# A nanobody on the acidic edge of a DUF1413 domain

The surface we are looking at runs from the end of a helix, along a strand rich in acidic side chains, and into a loop, with a second strand alongside. It belongs to a DUF1413 domain-containing protein from a Hyphomicrobiales bacterium, and our binder is a nanobody. Every structure here is computed, and every effect on binding is judged from those models, without measurement.

The target: MDQNETEKLRKAIAQRPEGQFHLSDLYGEEWDQICIGDKVKLGNAFQKAVASNEFENVEDTGEKHDGGRVYVKGGQD

The starting nanobody: QVQLVESGGGPVEAGGSLRLSCAASGRTSSIRRMAWFRQAPGKEREFLSVLFLAVNYASIADSVKGRFTMSRDPAKITVYLQMNGLKPEDTAVYYCAASSRPGGPLYNSDDPDTDWGQGTQVTVSS

Modelled complex:
């Protein structure tokens, strides 16, 4: 995942409230325009980037429900 | 290495409550996740919950959701399992686990990077 995409996702995460989210939430309506093969690549790349601490205050829960992998954005506490 | 010490187990009547504690010591600054498991006699170890320390977020297994909650002491690396509405089928040895690896609940109890406590017995009588 390139730096432009990473920074786009960081901005999207920054605008979200704390709590659970899916990668698709960060793309909004654009998600529906992405083919399934590219969705899989994005999902894998994002999971790897989270594991590499490229996104502050984000954890990979490892759960899958509501159609995708669940991540969590933490609070400022 | 991290050392984990569970406490708070013991006998309890059905419908009662217990609060288990797990205190971590050693290289605790690297801990990213802490989890609770249990093992009843003759059964496989069962995942109960995981806490992601950096975001203070707990995930609870469906089998105990609504009755068990996991939390932490904000001042130290100590996690808790609050168990309410206890039933005889909750009788088991309860284990605390910790991992420095990112991602997911601690699904695989055989992961060599997971530190385990010795366990605390919970016995629920009818």
């Amino acid at each position: 995942m390139d730096q432009n995409e990473t920074e786009k996702l960081r901005k999207a995460i920054a605008q979200r409230p704390e709590g659970q989210f899916h990668l698709s939430d960060l793309y909004g309506e654009e998600w529906d325009q992405i083919c399934i093969g590219d969705k899989v690549k994005l999902g894998n790349a994002f999971q790897k980037a989270v594991a590499s601490n490229e996104f502050e205050n984000v954890e990979d829960t490892g759960e899958k429900h509501d159609g995708g992998r669940v991540y969590v954005k933490g609070g400022q506490d | 290495q991290v050392q984990l010490v569970e406490s708070g187990g013991g006998p309890v009547e059905a419908g009662g409550s217990l609060r288990l504690s797990c205190a971590a010591s050693g290289r605790t600054s690297s801990i990213r996740r802490m989890a609770w498991f249990r093992q009843a006699p003759g059964k496989e170890r069962e995942f109960l919950s995981v806490l992601f320390l950096a975001v203070n977020y707990a995930s609870i297994a469906d089998s105990v959701k609504g009755r068990f909650t996991m939390s932490r002491d904000p001042a130290k690396i100590t996690v808790y399992l609050q168990m309410n509405g206890l039933k005889p089928e909750d009788t088991a040895v309860y284990y605390c686990a910790a991992s420095s690896r990112p991602g997911g609940p601690l699904y695989n109890s055989d992961d060599p990077d997971t530190d385990w406590g010795q366990g605390t017995q919970v016995t629920v009588s009818s």

Numbering is sequential along each chain, with no antibody scheme. At the start, the binder's Arg32, in CDR1, forms a salt bridge with target Glu59 and a hydrogen bond with target Asn53. CDR2 lays Phe52, Val55 and Tyr57 against the target, while CDR3 reaches from the helix to the loop. Each round edits the best design so far, the incumbent.

## CDR2 and the flanking loops

Round 1 combines F52Y, V55N and G103R, and predicted affinity moves sharply downward. In the incumbent, Phe52 rests on target Glu59, Asp60 and Thr61, Val55 on target Asn57, Glu59, Val72 and Gly74, and CDR3's Gly103 grazes target Asp60. The variant has no reliable pose, and we cannot separate the three edits.

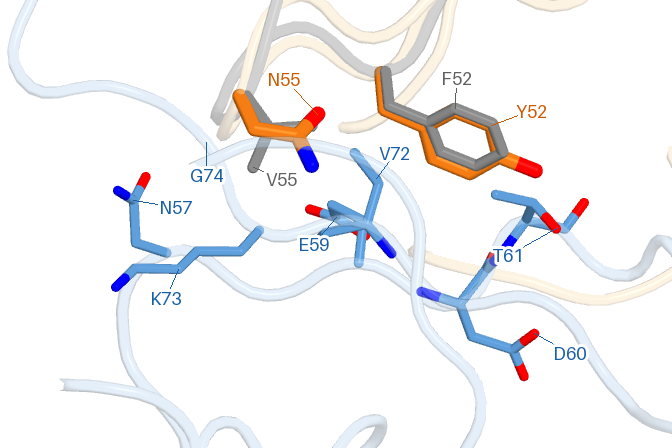
V55N and F52Y laid onto the earlier pose near target Asn57, Glu59 and Val72, with old side chains gray, new ones orange and target residues blue. Dashes in these pictures mark polar contacts in a single prediction; the text counts only contacts that most of the models share.

Carrying R32L, P102R and P105R, the round 2 binder is expected to attach less firmly. Leucine cannot make Arg32's salt bridge or hydrogen bond, and the CDR3 prolines had been resting on target Ala51 and Gly62. Any of these changes could matter, and no dependable pose emerges.

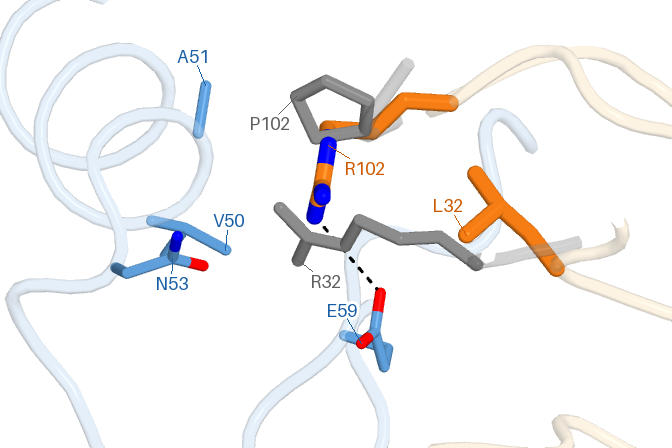
P102R and R32L with target Val50, Ala51, Asn53 and Glu59.

Round 3 is S59G alone, and against the incumbent it likely loses on binding. The binder's Ser59, in CDR2, hydrogen-bonds to target Glu63. Glycine removes the hydroxyl and loosens the backbone; either might be costly, though the new pose is uncertain.

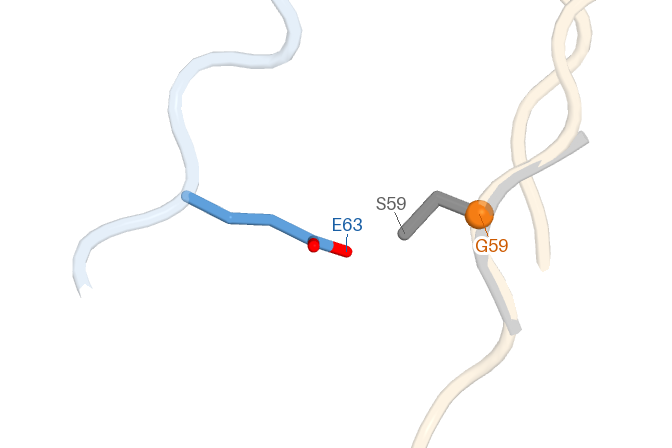
S59G laid onto the earlier pose beside target Glu63.

## CDR3, from helix to loop

If I had to sum up round 4's P102I in a word, the prediction would be worse. Pro102 sits against the helix at target Ala51. The variant finds no convincing pose, so I can only suggest that branched isoleucine is too bulky there.

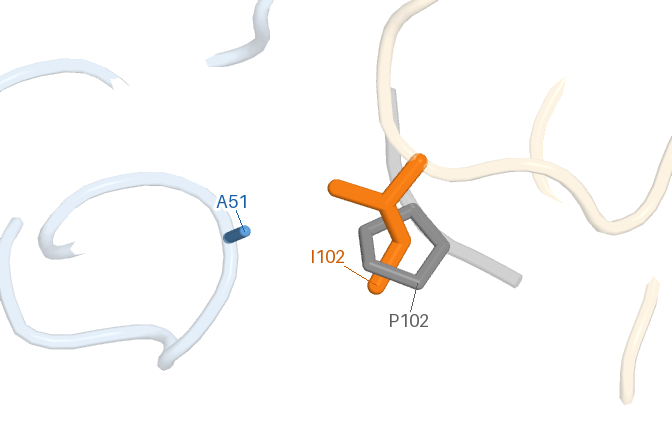
P102I next to target Ala51.

Round 5 tries Y107H, and the computed verdict is inconsequential. Tyr107 only brushes target Glu63, and histidine keeps no lasting contact, so there seems little to lose. We keep the tyrosine.

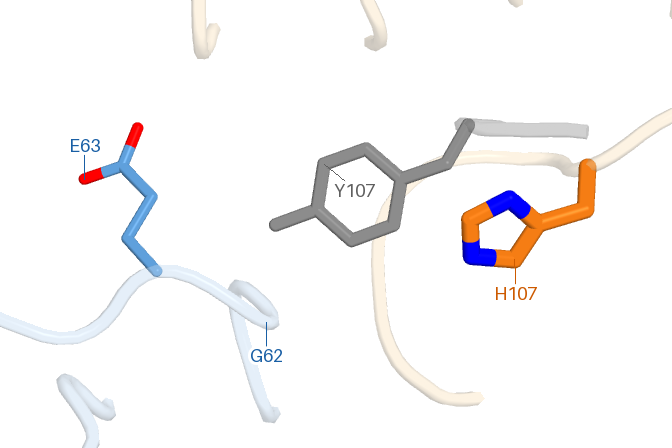
Y107H near target Gly62 and Glu63.

In round 6, G103Y greatly weakens predicted binding, leaving no trustworthy pose. Gly103 merely grazes target Asp60, but a glycine can matter by taking up no room, or by allowing a turn that other residues resist. Either could explain this result.

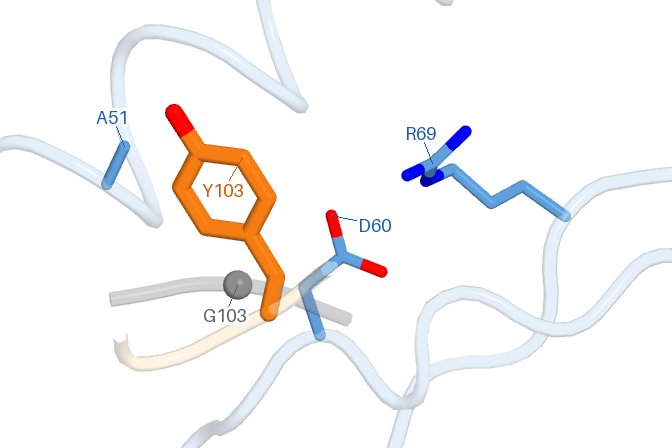
G103Y with target Ala51, Asp60 and Arg69.

## Around the start of the strand

Under A54M, in round 7, modelled affinity moves upward. This CDR2 alanine just reaches target Glu59; the longer, flexible methionine also brushes target Asn53. Elsewhere, the binder's Val55 gains packing on target Val58, Gly103 gains a backbone hydrogen bond to target Arg69, and Tyr57 lets go of target Gln20. The benefit may come from this resettling. We carry Met54 forward.

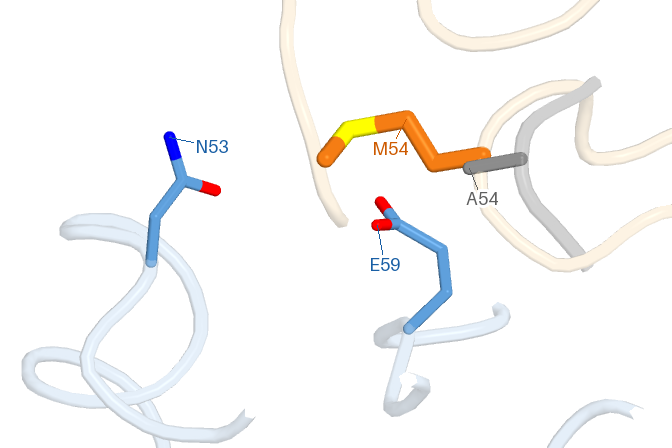
A54M with target Asn53 and Glu59.

Carrying P105N, the round 8 binder is predicted to attach more firmly. By now Pro105 has no consistent contact with the target, and neither does the asparagine, so the contacts do not explain the gain. Asn105 joins the incumbent.

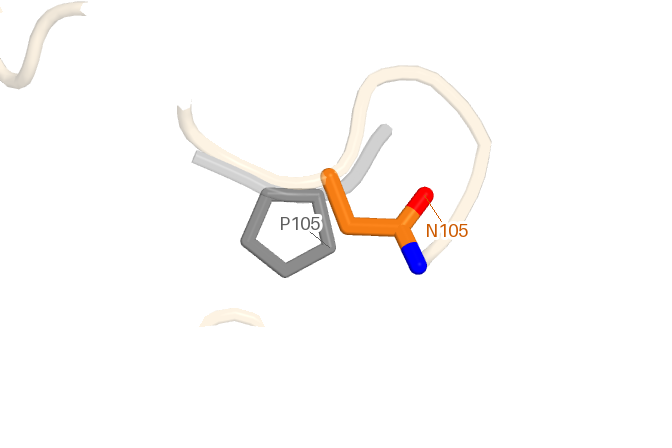
P105N, with no target residue close enough to draw.

Round 9 brings V55P, which likely wins on binding against the incumbent. Valine lies on target Asn57, Val58 and Glu59, and proline keeps the first and last. The binder's Arg32 now also packs against target Glu59, and Met54 against target Asn53. Perhaps the ring steadies CDR2 and helps its neighbours settle. Pro55 stays.

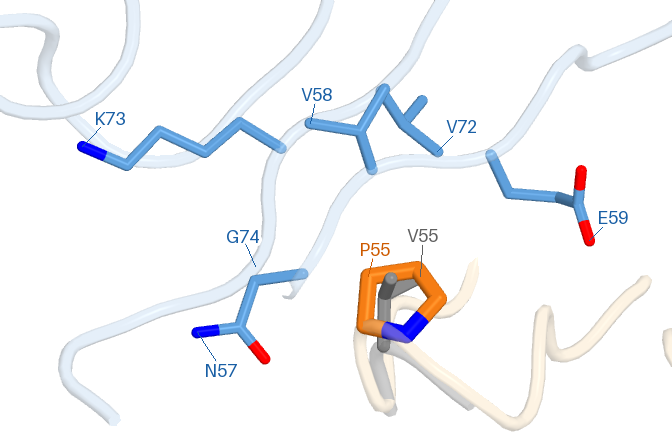
V55P with target Asn57, Val58, Glu59 and Val72.

## Along the strand and into the loop

My one word for round 10's P102S, as predicted, is neutral. Serine keeps proline's contact with target Ala51 and adds a hydrogen bond to target Glu59, while the binder's Leu106 picks up target Glu63. However, the binder's Arg33 loses its hydrogen bond to the backbone of target Asp60. These changes may cancel, and we retain proline.

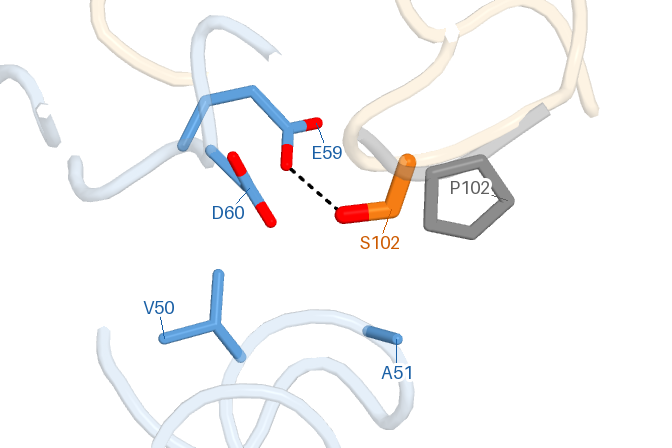
P102S with target Val50, Ala51, Glu59 and Asp60.

Round 11 tests G103K, and the modelled verdict is severely detrimental. The glycine lies close to target Asp60, Gly62 and Arg69. A lysine near an aspartate sounds attractive, yet the pose becomes unreliable. As with tyrosine, I suspect the position cannot accommodate a large side chain.

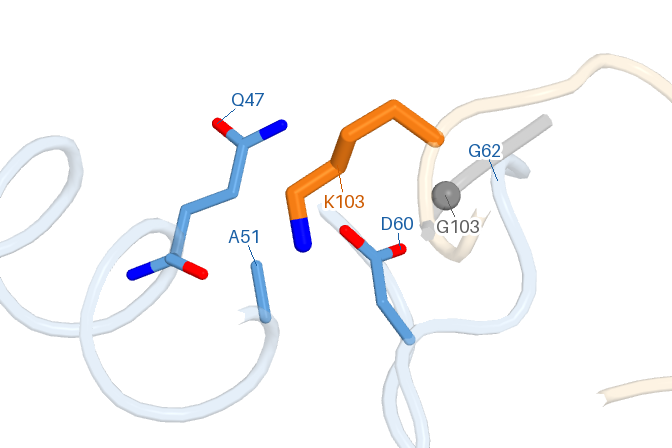
G103K laid onto the earlier pose near target Gln47, Ala51, Asp60 and Gly62.

In round 12, R33K, F52Y and S109G together strengthen predicted binding. In CDR1, Arg33 hydrogen-bonds to the backbone of target Asp60 and Thr61; lysine keeps only the Asp60 bond. Tyr52 covers target Glu59, Thr61 and Val72 just as phenylalanine does, and CDR3 position 109 has no stable contact either way.

The visible gain is at the binder's Asn105, which now lies against target Gly62 and hydrogen-bonds to its backbone and to target Glu63. No edit can take sole credit, and all three go forward. Notice that F52Y, part of round 1's loss, is acceptable in this setting.

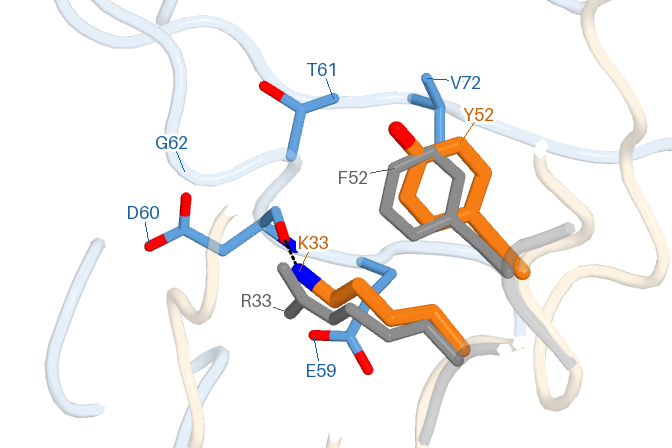
F52Y and R33K with target Glu59, Asp60, Thr61 and Val72.

## The CDR loops in combination

Under round 13's A58I, P102S and Y107R, expected affinity moves steeply downward, with no credible pose. The incumbent's Ala58, in CDR2, holds no regular target contact, Pro102 meets target Ala51, and Tyr107 now leans on target Glu63. Since P102S was harmless earlier, suspicion falls on the other two edits or the combination.

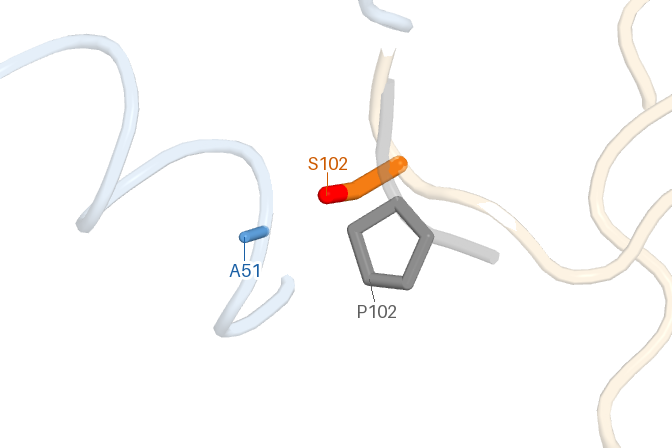
P102S laid onto the earlier pose beside target Ala51.

Carrying R32I, G103Q and N105E, the round 14 binder is predicted to attach far less firmly. Isoleucine cannot reproduce Arg32's bonds to target Asn53, Glu59 and the Ala51 backbone. Glutamine adds bulk at 103, and glutamate puts a negative charge where Asn105 bonds to the acidic target Glu63. Without a firm pose, all three remain suspects.

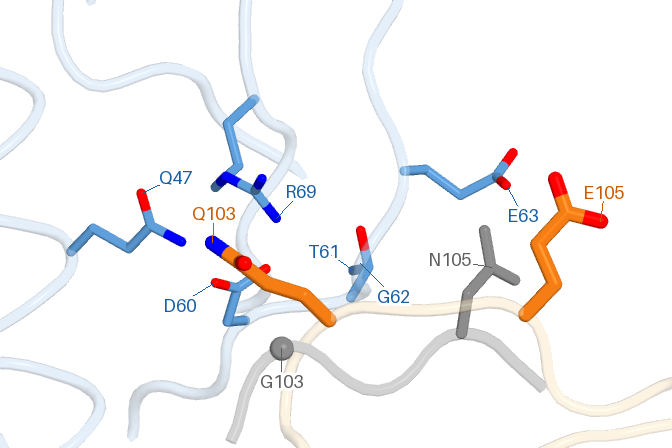
N105E and G103Q laid onto the earlier pose near target Asp60, Gly62, Glu63 and Arg69.

Round 15 groups R32Y, M54R and G104D, and likely loses heavily to the incumbent. The salt bridge from Arg32 is given up again, and Met54, lying on target Asn53 and Glu56, becomes charged. Gly104, which skims target Asp60, Thr61 and Gly62, becomes an acid that this stretch may repel. The model is too uncertain to apportion blame.

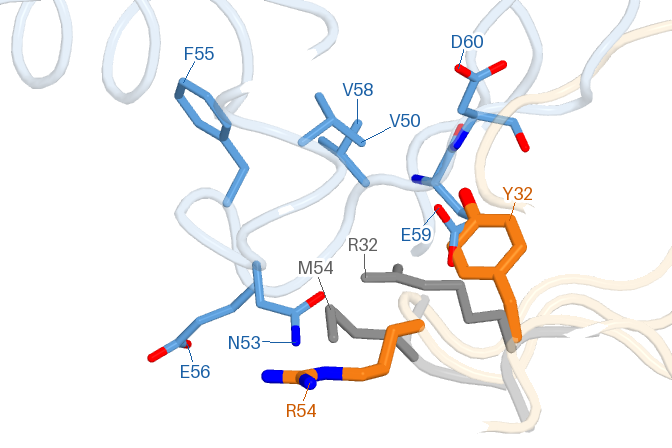
R32Y and M54R laid onto the earlier pose near target Asn53, Glu56 and Glu59.

For Y52F, P102R and N105S in round 16, the predicted summary is much worse, and the pose is unresolved. Phenylalanine has covered target Glu59, Thr61 and Val72 before, so it seems the least likely cause. Arginine may crowd target Ala51, and serine may fall short of asparagine's bonds to target Gly62 and Glu63.

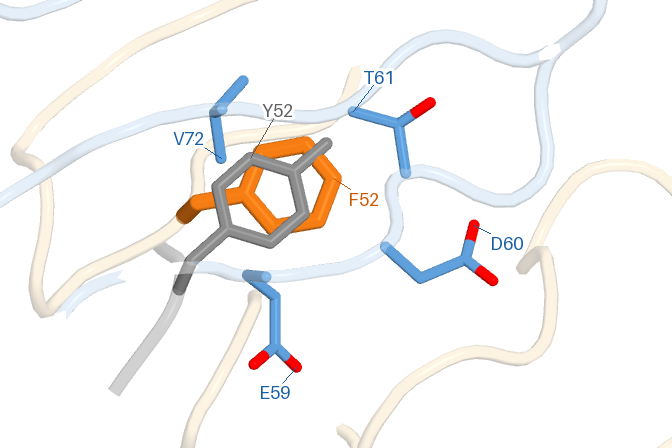
Y52F with target Glu59, Asp60, Thr61 and Val72.

Round 17 tries P102S alone on the current incumbent, and the computed verdict is inconsequential. Serine again touches target Ala51 and hydrogen-bonds to target Glu59, and the binder's Arg32 adds packing on that alanine. Extra contacts need not improve a prediction. Proline remains.

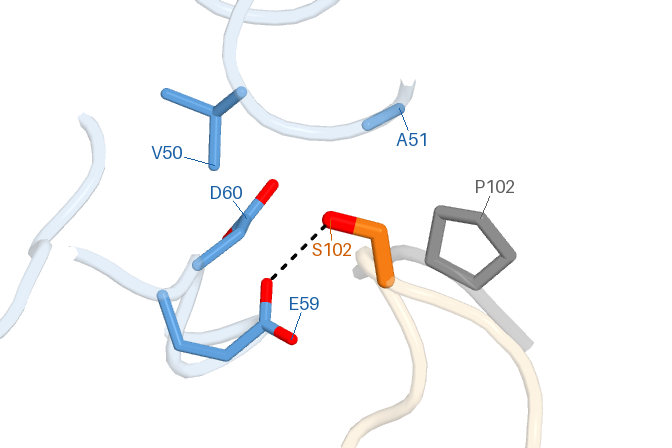
P102S beside target Val50, Ala51, Glu59 and Asp60.

In round 18, L53I, L106I and Y107Q strengthen modelled binding. Binder positions 53, in CDR2, and 106, in CDR3, make no sustained target contact before or after, and glutamine only grazes target Glu63, where tyrosine packed. The binder's Lys33 gains a hydrogen bond to the backbone of target Thr61, while Asn105 loses both of its hydrogen bonds. That trade does not clearly explain the gain. All three edits are kept.

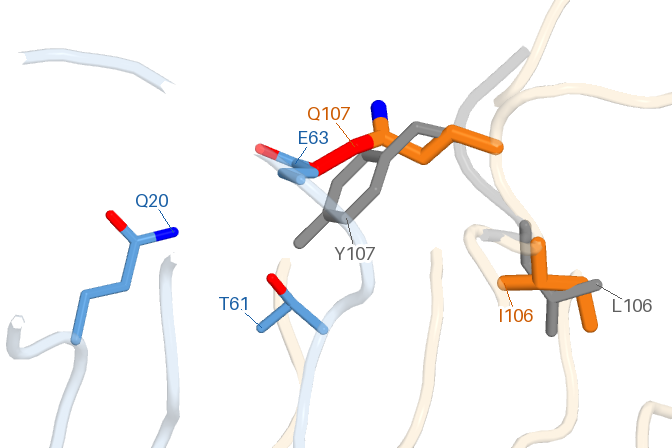
Y107Q and L106I with target Gln20, Thr61 and Glu63.

## The whole interface

The round 18 design is the best overall, with a confidently modelled interface and far better predicted binding than the start. It carries R33K, F52Y, L53I, A54M, V55P, P105N, L106I, Y107Q and S109G.

Its sequence: QVQLVESGGGPVEAGGSLRLSCAASGRTSSIRKMAWFRQAPGKEREFLSVLYIMPNYASIADSVKGRFTMSRDPAKITVYLQMNGLKPEDTAVYYCAASSRPGGNIQNGDDPDTDWGQGTQVTVSS

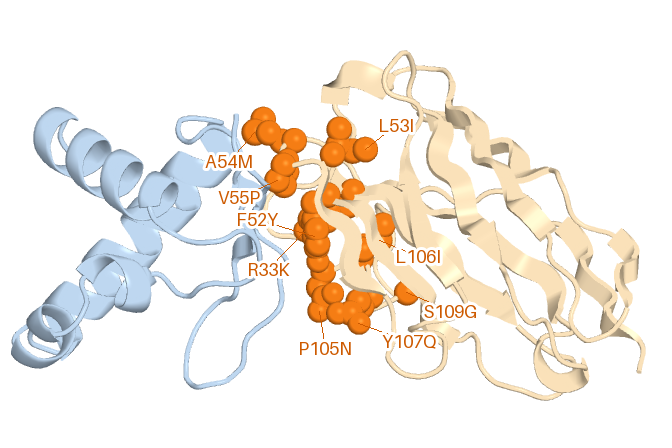
The final complex, target pale blue and binder pale orange, with side chains that differ from the start shown as orange spheres.

So what does this target want? The predictions favor a binder built around target Glu59, Asp60 and Thr61. Arginine at binder position 32 pairs with that glutamate and bonds to target Asn53 and the Ala51 backbone; every variant replacing it fares worse, though always alongside other edits. A positively charged donor at 33, here lysine, engages the backbone of target Asp60 and Thr61.

In CDR2, the models favor an aromatic ring at 52 over target Glu59, Thr61 and Val72, methionine at 54 against target Asn53, and proline at 55 on target Asn57 through Glu59 and Lys73. Tyr57 covers target Glu18, Gly19 and Val72, and serine is preferred to glycine at binder position 59.

In CDR3, they favor a small residue, proline or serine, at 102 against target Ala51, glycine at 103, and asparagine at 105 beside target Gly62. Above all, they argue against bulk at 102 and 103 and, more tentatively, against acids at 104 and 105. Even on this acidic surface, adding a positive charge is no shortcut to better predicted binding.